# Side-chain replacements in a minibinder against DNA-3-methyladenine glycosylase II

The target is DNA-3-methyladenine glycosylase II from Alphaproteobacteria.

Target sequence: MFRLETQAELDDAVARLAAKDRRLAMVVDTHGLPRLRRMPPNLESLLRIVTDQLISLKAGEAIWRRLEDRLAPFEPLTLTACTIEELMDLGLSRAKARTFHAAADALLHGRLCLHAARTHPDQEVLRQLQAIPGIGPWTSSIFLLFGLGRPDAWPTGDLALQIAAMDLAGTTGRPGAAEMEALARPWQPLRGAAAHLLWSHYRGLKGIPQSGS

Starting binder: MIDVFKVTAEQFVAFFDKHPELIDPFQEYLEENGVSAFDSINPEDLMSFRAAELQVEFIEKRFGDEAPKLLGLE

In silico complex, binder last:
Amino acid sequence: MFRLETQAELDDAVARLAAKDRRLAMVVDTHGLPRLRRMPPNLESLLRIVTDQLISLKAGEAIWRRLEDRLAPFEPLTLTACTIEELMDLGLSRAKARTFHAAADALLHGRLCLHAARTHPDQEVLRQLQAIPGIGPWTSSIFLLFGLGRPDAWPTGDLALQIAAMDLAGTTGRPGAAEMEALARPWQPLRGAAAHLLWSHYRGLKGIPQSGS
Amino acid sequence: MIDVFKVTAEQFVAFFDKHPELIDPFQEYLEENGVSAFDSINPEDLMSFRAAELQVEFIEKRFGDEAPKLLGLE
Repeated sequence: MFRLETQAELDDAVARLAAKDRRLAMVVDTHGLPRLRRMPPNLESLLRIVTDQLISLKAGEAIWRRLEDRLAPFEPLTLTACTIEELMDLGLSRAKARTFHAAADALLHGRLCLHAARTHPDQEVLRQLQAIPGIGPWTSSIFLLFGLGRPDAWPTGDLALQIAAMDLAGTTGRPGAAEMEALARPWQPLRGAAAHLLWSHYRGLKGIPQSGS
Repeated sequence: MIDVFKVTAEQFVAFFDKHPELIDPFQEYLEENGVSAFDSINPEDLMSFRAAELQVEFIEKRFGDEAPKLLGLE
């Protein structure tokens, strides 16, 4: 099954999209090929996504180092043995601490199986992730794309994608979720590669470095 | 008032760097408005539109005319 696990795979997907859509070809001509964004498809990566929400990279890194010191190698039983208050003392918000517990609980009781997720359909993986309190369609799509390399993962409601699409399509107003879904439909089954291109375009619009860092 | 499309992910998270005590109230605000607490804003330019919209509303309600400055737009 086709995946976006290597830079060469993303480059191929981007080439296919650019051949079919002149607007995406223009993004490649302007900014070059986008760099693949990846993370290991494991509990640690999911917890890192949760940890980094709403805070700077520097703040997230500091919290994460404390979490590593206390909890690595991030096993479900170790997480459930930590109280909410202990997790908050390490720097997590209460909502983040509750989600750490809920994710661990989901793994312990088989409601989420990260090993099986590697071969499951996208919709089944999304369903399992979204059953965890605090994890919604956008976060689960990010894990699907960056963690599992799923080429058609589409981050529902992403602001940067909306801004990029508005500029590329020349719309007179903000494209809402329904408009974004319709606009992205021709990019199936490679909407994840299209997302990398749209994020690249967005960075260009905002004067942000293209390295993804 | 504030156009969400004019704010970057870095600007959104810089607010919480300066106001970490507001993270929990904001995550509660997301839940109250039907948004999962972590369908939100990530400093690697990953932004949920609805979470970004609600953050602007949250800041405007609490800080009024100072909101653009707090979001780095002034």

Every structure and effect reported here comes from computational prediction, not measurement.

## Asp24 to Trp, Phe38 to Ile

The binder's Asp24, in helix 2, touches the target's Ser93 and hydrogen-bonds to the Arg94 backbone. Its loop residue Phe38 sits among target Val50, Gln53, Ala95, Lys96, Thr99 and Gly134.

Engineered into the starting design, our first incumbent, these replacements are predicted to loosen binding greatly. The variant cannot be placed reliably on the target, and neither change can be blamed alone.

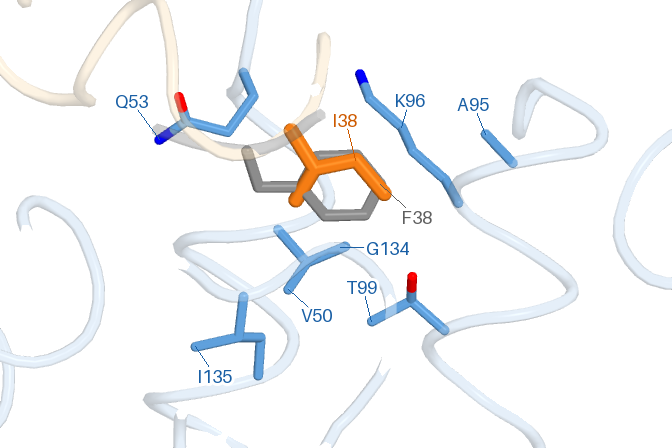
Phe38 to Ile near target Val50, Lys96 and Thr99, with the old side chain gray, the new one orange and target residues blue. Here and below, any dashes link polar atoms that lie close in one sampled model; the text counts only contacts that most of the models share.

## Asp39 to Ser

Binder loop residue Asp39 hydrogen-bonds to the backbone of target Gly136, Trp138 and Thr139, and to the Thr139 side chain.

Predicted binding versus the incumbent: far weaker. No dependable complex emerges. Backbone amides at the start of a helix welcome a negative charge, and short, neutral serine probably cannot stand in for the carboxylate.

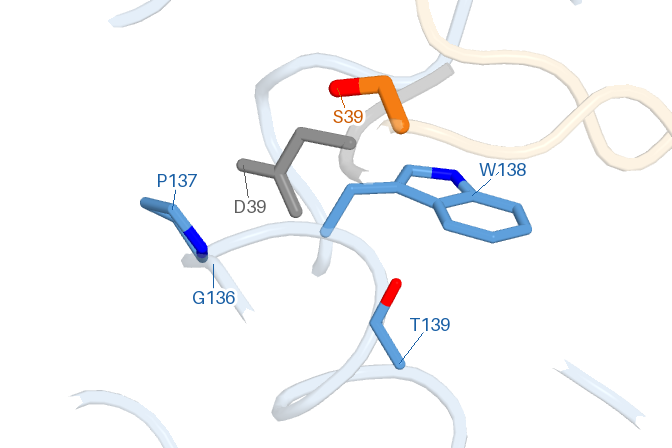
Asp39 to Ser beside target Gly136, Pro137, Trp138 and Thr139.

## Lys6 to Pro, Asp39 to Leu

In the binder's loops, Lys6 only grazes target Lys206, while Asp39 caps the target helix after Gly136.

This variant may well bind far less tightly than the incumbent, and its position in the model is uncertain. Leucine's side chain cannot hydrogen-bond, which fits the serine result, though the proline may contribute.

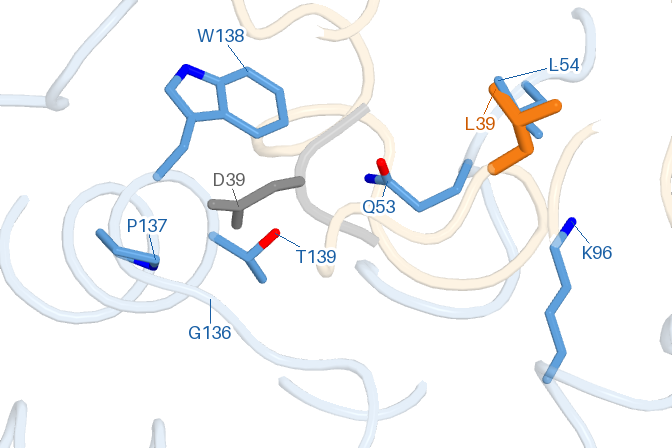
Asp39 to Leu, overlaid on the earlier design's pose, near target Gly136, Trp138 and Thr139.

## Val13 to Thr, Ser40 to Thr

Val13, in binder helix 1, rests on target Leu54, Ile55 and Ser56. Ser40, in the binder's loop, hydrogen-bonds to target Gln53 and touches Leu54.

In the model, it seems that this variant binds far more strongly, and it becomes the incumbent. Thr13 gives up the Ser56 contact, while Thr40 keeps serine's partners. The contacts do not explain the gain, although a branched threonine might steady the loop.

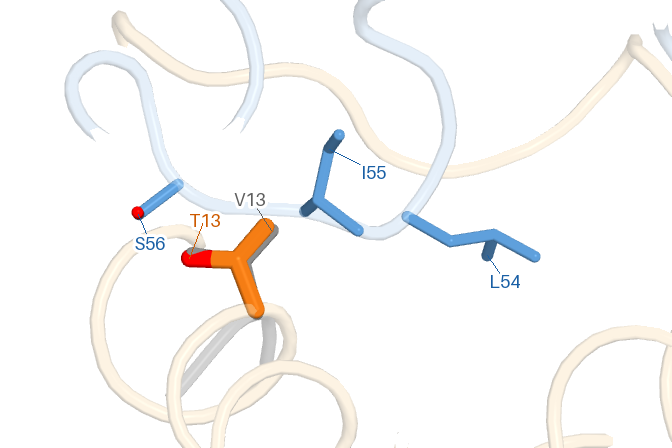
Val13 to Thr against target Leu54, Ile55 and Ser56.

## Lys6 to His, Ser36 to Arg, Leu46 to Met

All three are binder loop residues. Lys6 brushes target Lys206, Ser36 touches Gly134, and Leu46 nestles among Arg37, Trp138, Ile142, Phe146 and Trp199.

Computationally, the combination appears to compromise binding, so the incumbent stays. His6 makes no lasting contact, and Arg36 adds hydrogen bonds to the target backbone at Gln130, Ile132 and Ile135. Met46 retains only the tryptophans, so a poorer fit in that pocket may outweigh the new bonds.

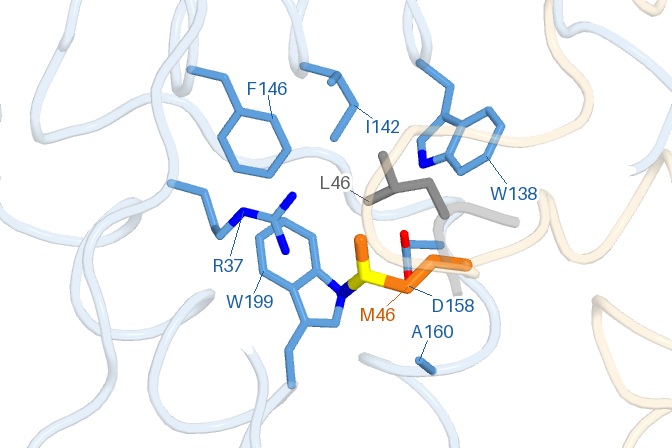
Leu46 to Met among target Trp138, Ile142, Phe146 and Trp199.

## Thr13 to Val, Ser48 to Asn, Phe49 to Ala

The binder's Thr13 touches target Leu54 and Ile55, and its loop residue Ser48 touches Trp138. Phe49, in binder helix 3, lies against target Leu159, Gln162 and Arg174 and makes a backbone hydrogen bond with Gly157.

With these in place, predicted binding is stronger, and all three carry forward. Val13 regains Ser56, Asn48 stays on Trp138, and Ala49 keeps Gly157 and Leu159. The aromatic ring seems dispensable, though no single change can take the credit. The reversal at 13 also hints that Thr40 supplied the earlier gain.

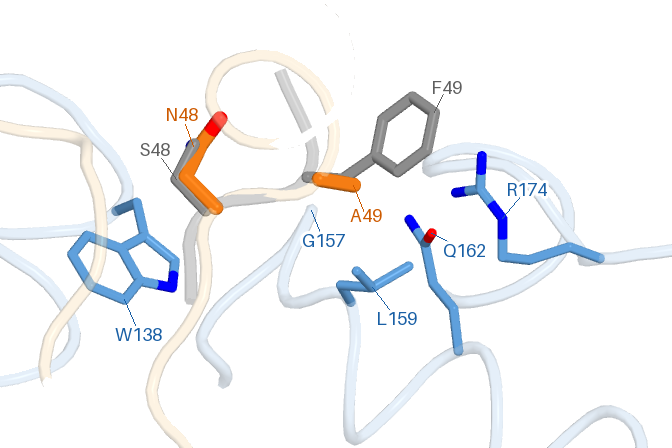
Phe49 to Ala and Ser48 to Asn near target Trp138, Gly157 and Leu159.

## Val4 to Met, Thr40 to Gly

Val4, near the binder's N-terminus, touches target Leu159. Binder Thr40 engages target Gln53 and Leu54.

Engineered into the incumbent, the pair is predicted to preserve binding, and is not adopted. Met4 still meets Leu159. Gly40 loses Leu54 but bonds to Gln53 through its backbone, and binder residues 38 and 42 gain Gln53 contacts that may compensate. Threonine is apparently not essential here.

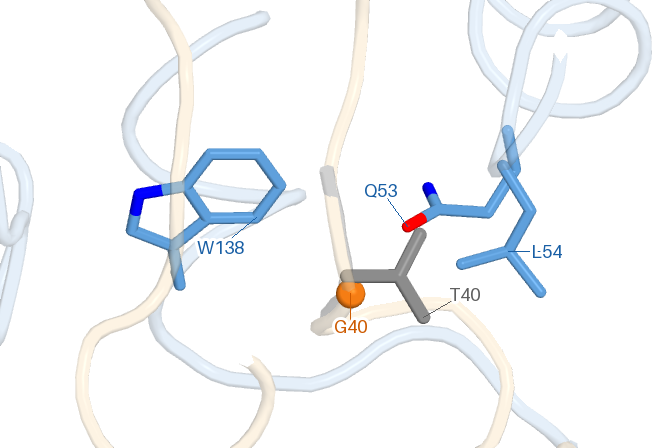
Thr40 to Gly beside target Gln53 and Leu54.

## Val13 to Ile, Glu44 to Ile

Binder Val13 covers target Leu54 through Ser56. Glu44, in the binder's loop, forms a salt bridge with target Arg37 and touches Leu57.

Predicted binding versus the incumbent: equivalent, so nothing is carried forward. Ile13 keeps valine's partners, while Ile44 hardly reaches the target. The binder's neighboring Asp45 takes over the Arg37 salt bridge, which may cushion the loss.

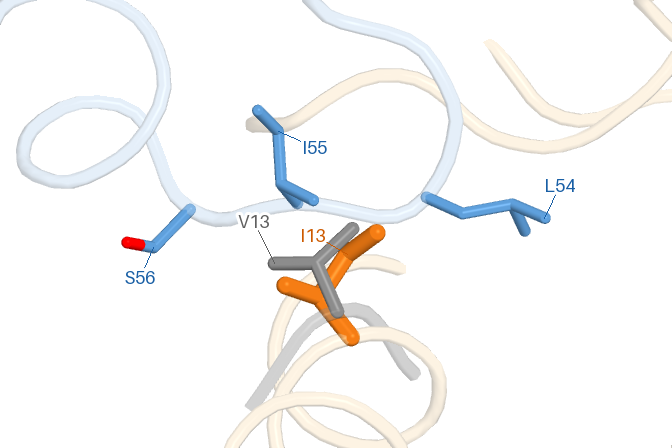
Val13 to Ile against target Leu54, Ile55 and Ser56.

## Ile41 to Phe

Binder loop residue Ile41 makes a backbone-to-backbone hydrogen bond with target Leu54.

Taken alone, this replacement is expected to bind far less tightly, and the incumbent stands. Phe41 keeps that bond, adds a backbone bond to Gln53 and leans on Leu54, so the contacts do not explain the drop. The larger ring might strain the binder's own loop.

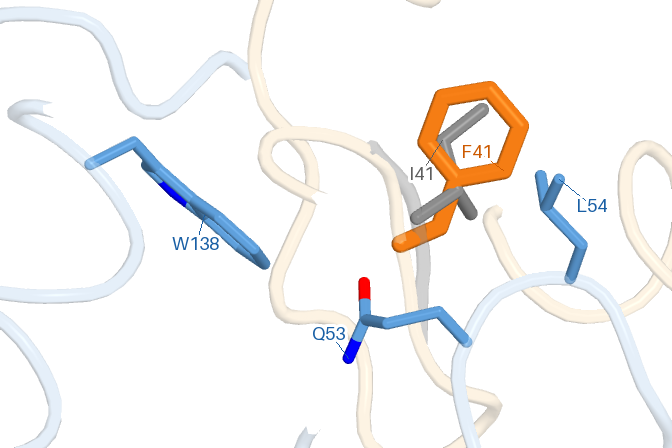
Ile41 to Phe near target Gln53, Leu54 and Trp138.

## Val13 to Ala, Asp24 to Gly

Binder Val13 lies on target Leu54, Ile55 and Ser56, and binder Asp24 bonds to the target's Arg94 backbone.

It seems from the prediction that this variant binds less strongly than the incumbent. Ala13 no longer reaches Leu54, and Gly24 has no steady partner. Either loss could matter, as could glycine's tendency to destabilize helices.

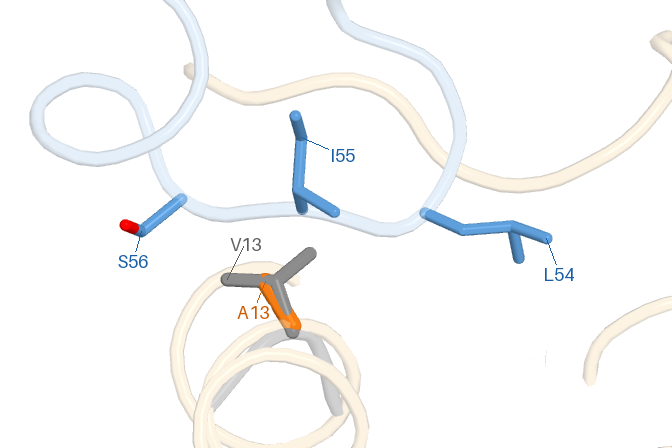
Val13 to Ala beside target Leu54, Ile55 and Ser56.

## Leu46 to Glu

Binder Leu46 occupies the largely hydrophobic target pocket lined by Trp138, Ile142, Phe146 and Trp199, next to Arg37.

In the model, this replacement appears to compromise binding severely, and it is dropped. Glu46 gains a salt bridge with Arg37 but loses Ile142 and Phe146, and binder Asp17, Asp24 and Gln27 lose hydrogen bonds elsewhere. One salt bridge probably cannot repay the cost of putting a charge in a greasy pocket.

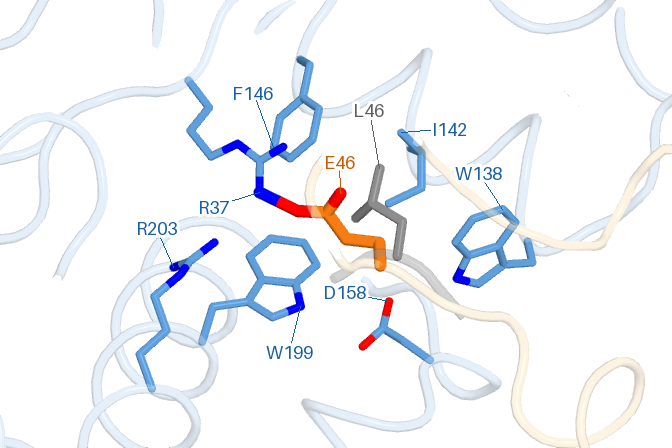
Leu46 to Glu among target Arg37, Trp138, Ile142, Phe146 and Trp199.

## Asp24 to Glu

Asp24 links binder helix 2 to the backbone of target Arg94.

With glutamate in place, predicted binding is about the same, and the incumbent remains. Glu24 keeps the hydrogen bond and also touches Ser93, suggesting that either acid can do this job.

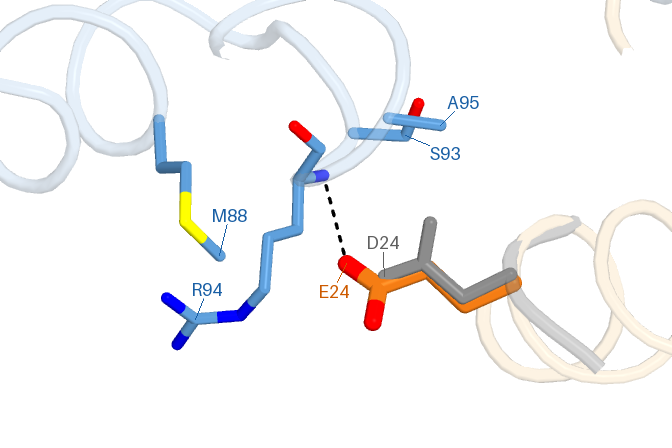
Asp24 to Glu near target Ser93 and Arg94.

## Ile23 to Lys, Met47 to Phe

Ile23, in binder helix 2, skims target Leu54, Ile55 and Ser93. Binder loop residue Met47 bonds through its backbone to target Asp158 and Leu159, and lies against Leu159, Ala160 and Tyr202.

Engineered into the incumbent, the pair is predicted to loosen binding greatly. The model finds no convincing placement, so contacts cannot tell us whether the new charge or the rigid ring is responsible.

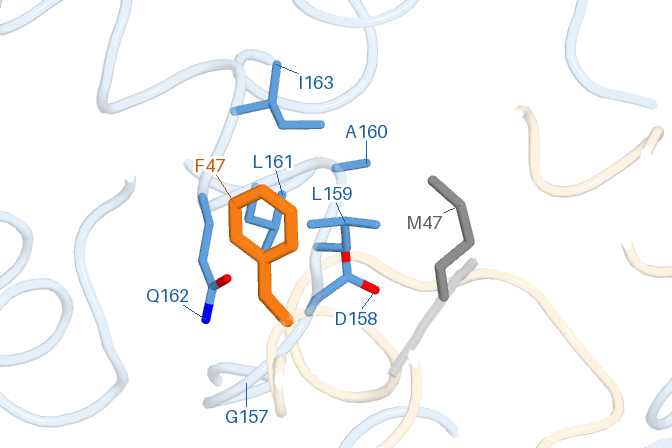
Met47 to Phe, overlaid on the earlier design's pose, near target Asp158, Leu159 and Ala160.

## Pro43 to Gln, Leu46 to Ser, Met47 to Phe

Along the binder's loop, Pro43 touches target Ser56 and Leu57, Leu46 fills the pocket by Phe146, and Met47 reaches Leu159, Ala160 and Tyr202.

Predicted binding versus the incumbent: far weaker. Gln43 loses Ser56. Ser46 bonds to Asp158 but touches only Trp199 in the pocket, and Phe47 keeps its backbone bonds while losing Ala160 and Tyr202. Lost hydrophobic packing is a plausible cause, though the three effects cannot be separated.

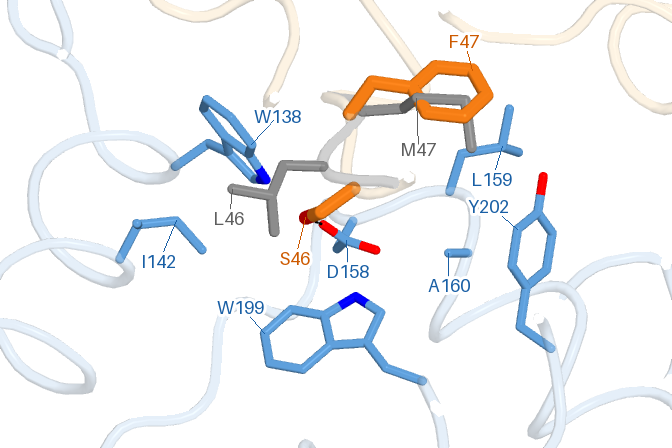
Met47 to Phe and Leu46 to Ser near target Asp158, Leu159, Trp199 and Tyr202.

## Phe38 to Asn

Binder Phe38 sits among target Val50, Gln53, Ala95, Lys96 and Thr99, with backbone hydrogen bonds to Gly134 and Thr139.

Taken alone, this variant may well bind more tightly in the model, and it becomes the incumbent. Asn38 keeps those backbone bonds and adds another to Gln53, while its side chain bonds to Thr99 and the Ala95 backbone. The site probably favors an amide because it offers polar partners that a phenyl ring leaves unsatisfied.

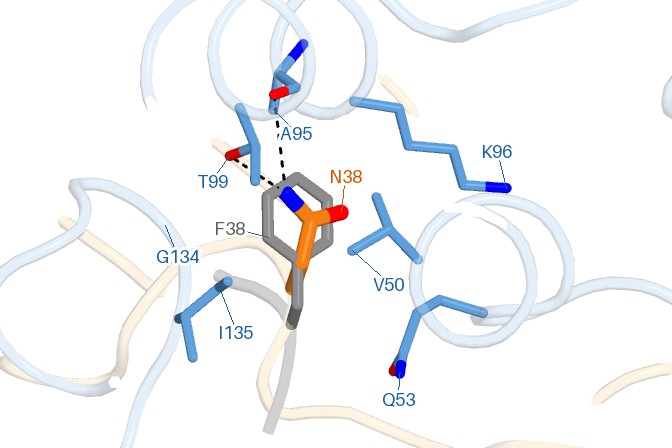
Phe38 to Asn among target Gln53, Ala95, Thr99 and Gly134.

## Asp24 to Trp, Ala49 to Tyr

Binder Asp24 bonds to the target's Arg94 backbone, and binder Ala49 engages target Gly157 and Leu159.

It seems from the prediction that this variant binds far less strongly than the incumbent, with no trustworthy pose. Both variants carrying Trp24 behave this way, whereas position 49 has accommodated a ring before. Suspicion falls on the tryptophan, but it is never tested alone.

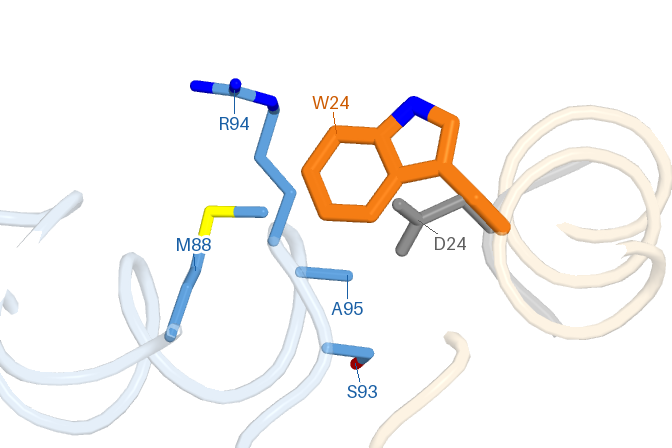
Asp24 to Trp, overlaid on the earlier design's pose, near target Met88, Ser93 and Arg94.

## The overall best design

The best design is the Phe38 to Asn variant, which also carries Ser40 to Thr, Ser48 to Asn and Phe49 to Ala. It is predicted to bind far better than the starting design, with a confidently modelled interface.

Final binder: MIDVFKVTAEQFVAFFDKHPELIDPFQEYLEENGVSANDTINPEDLMNARAAELQVEFIEKRFGDEAPKLLGLE

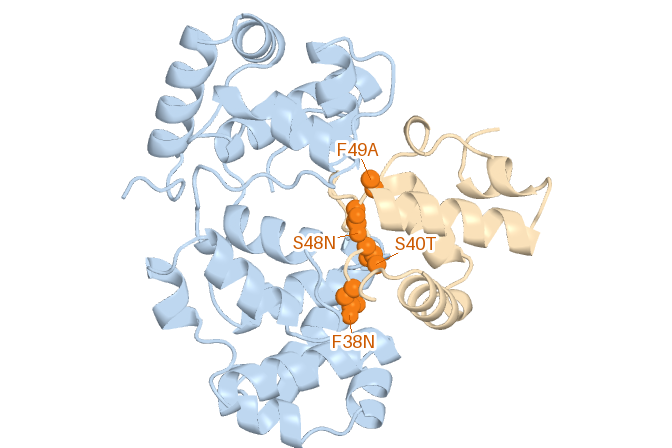
The final complex, with the target pale blue, the binder pale orange and side chains that differ from the start as orange spheres.

## What this target wants

The predictions favor a binder whose loop carries most of the interface. Its polar anchors are Asn38, bonding to target Ala95 and Thr99, and Asp39, capping the target helix after Gly136. Its hydrophobic anchors are Leu46, in the pocket by Trp138, Phe146 and Trp199, and Met47, against Leu159 and Tyr202. Backbone hydrogen bonds from binder positions 41, 47 and 49 hold this stretch along the target.

Around that core, the models favor valine or isoleucine at 13 to cover target Leu54, and an acid at 24 for the Arg94 backbone. Threonine suits 40, although glycine appears tolerated, and alanine suffices at 49. Binder Phe5, on target Leu159, Ile163 and Met166, is never varied, so its importance is untested.

The predictions argue against removing the carboxylate at 39, placing a polar residue at 46 or enlarging Ile41 to phenylalanine. Tryptophan at 24, phenylalanine at 47 and methionine at 46 also look unfavorable, though each appears only alongside other replacements.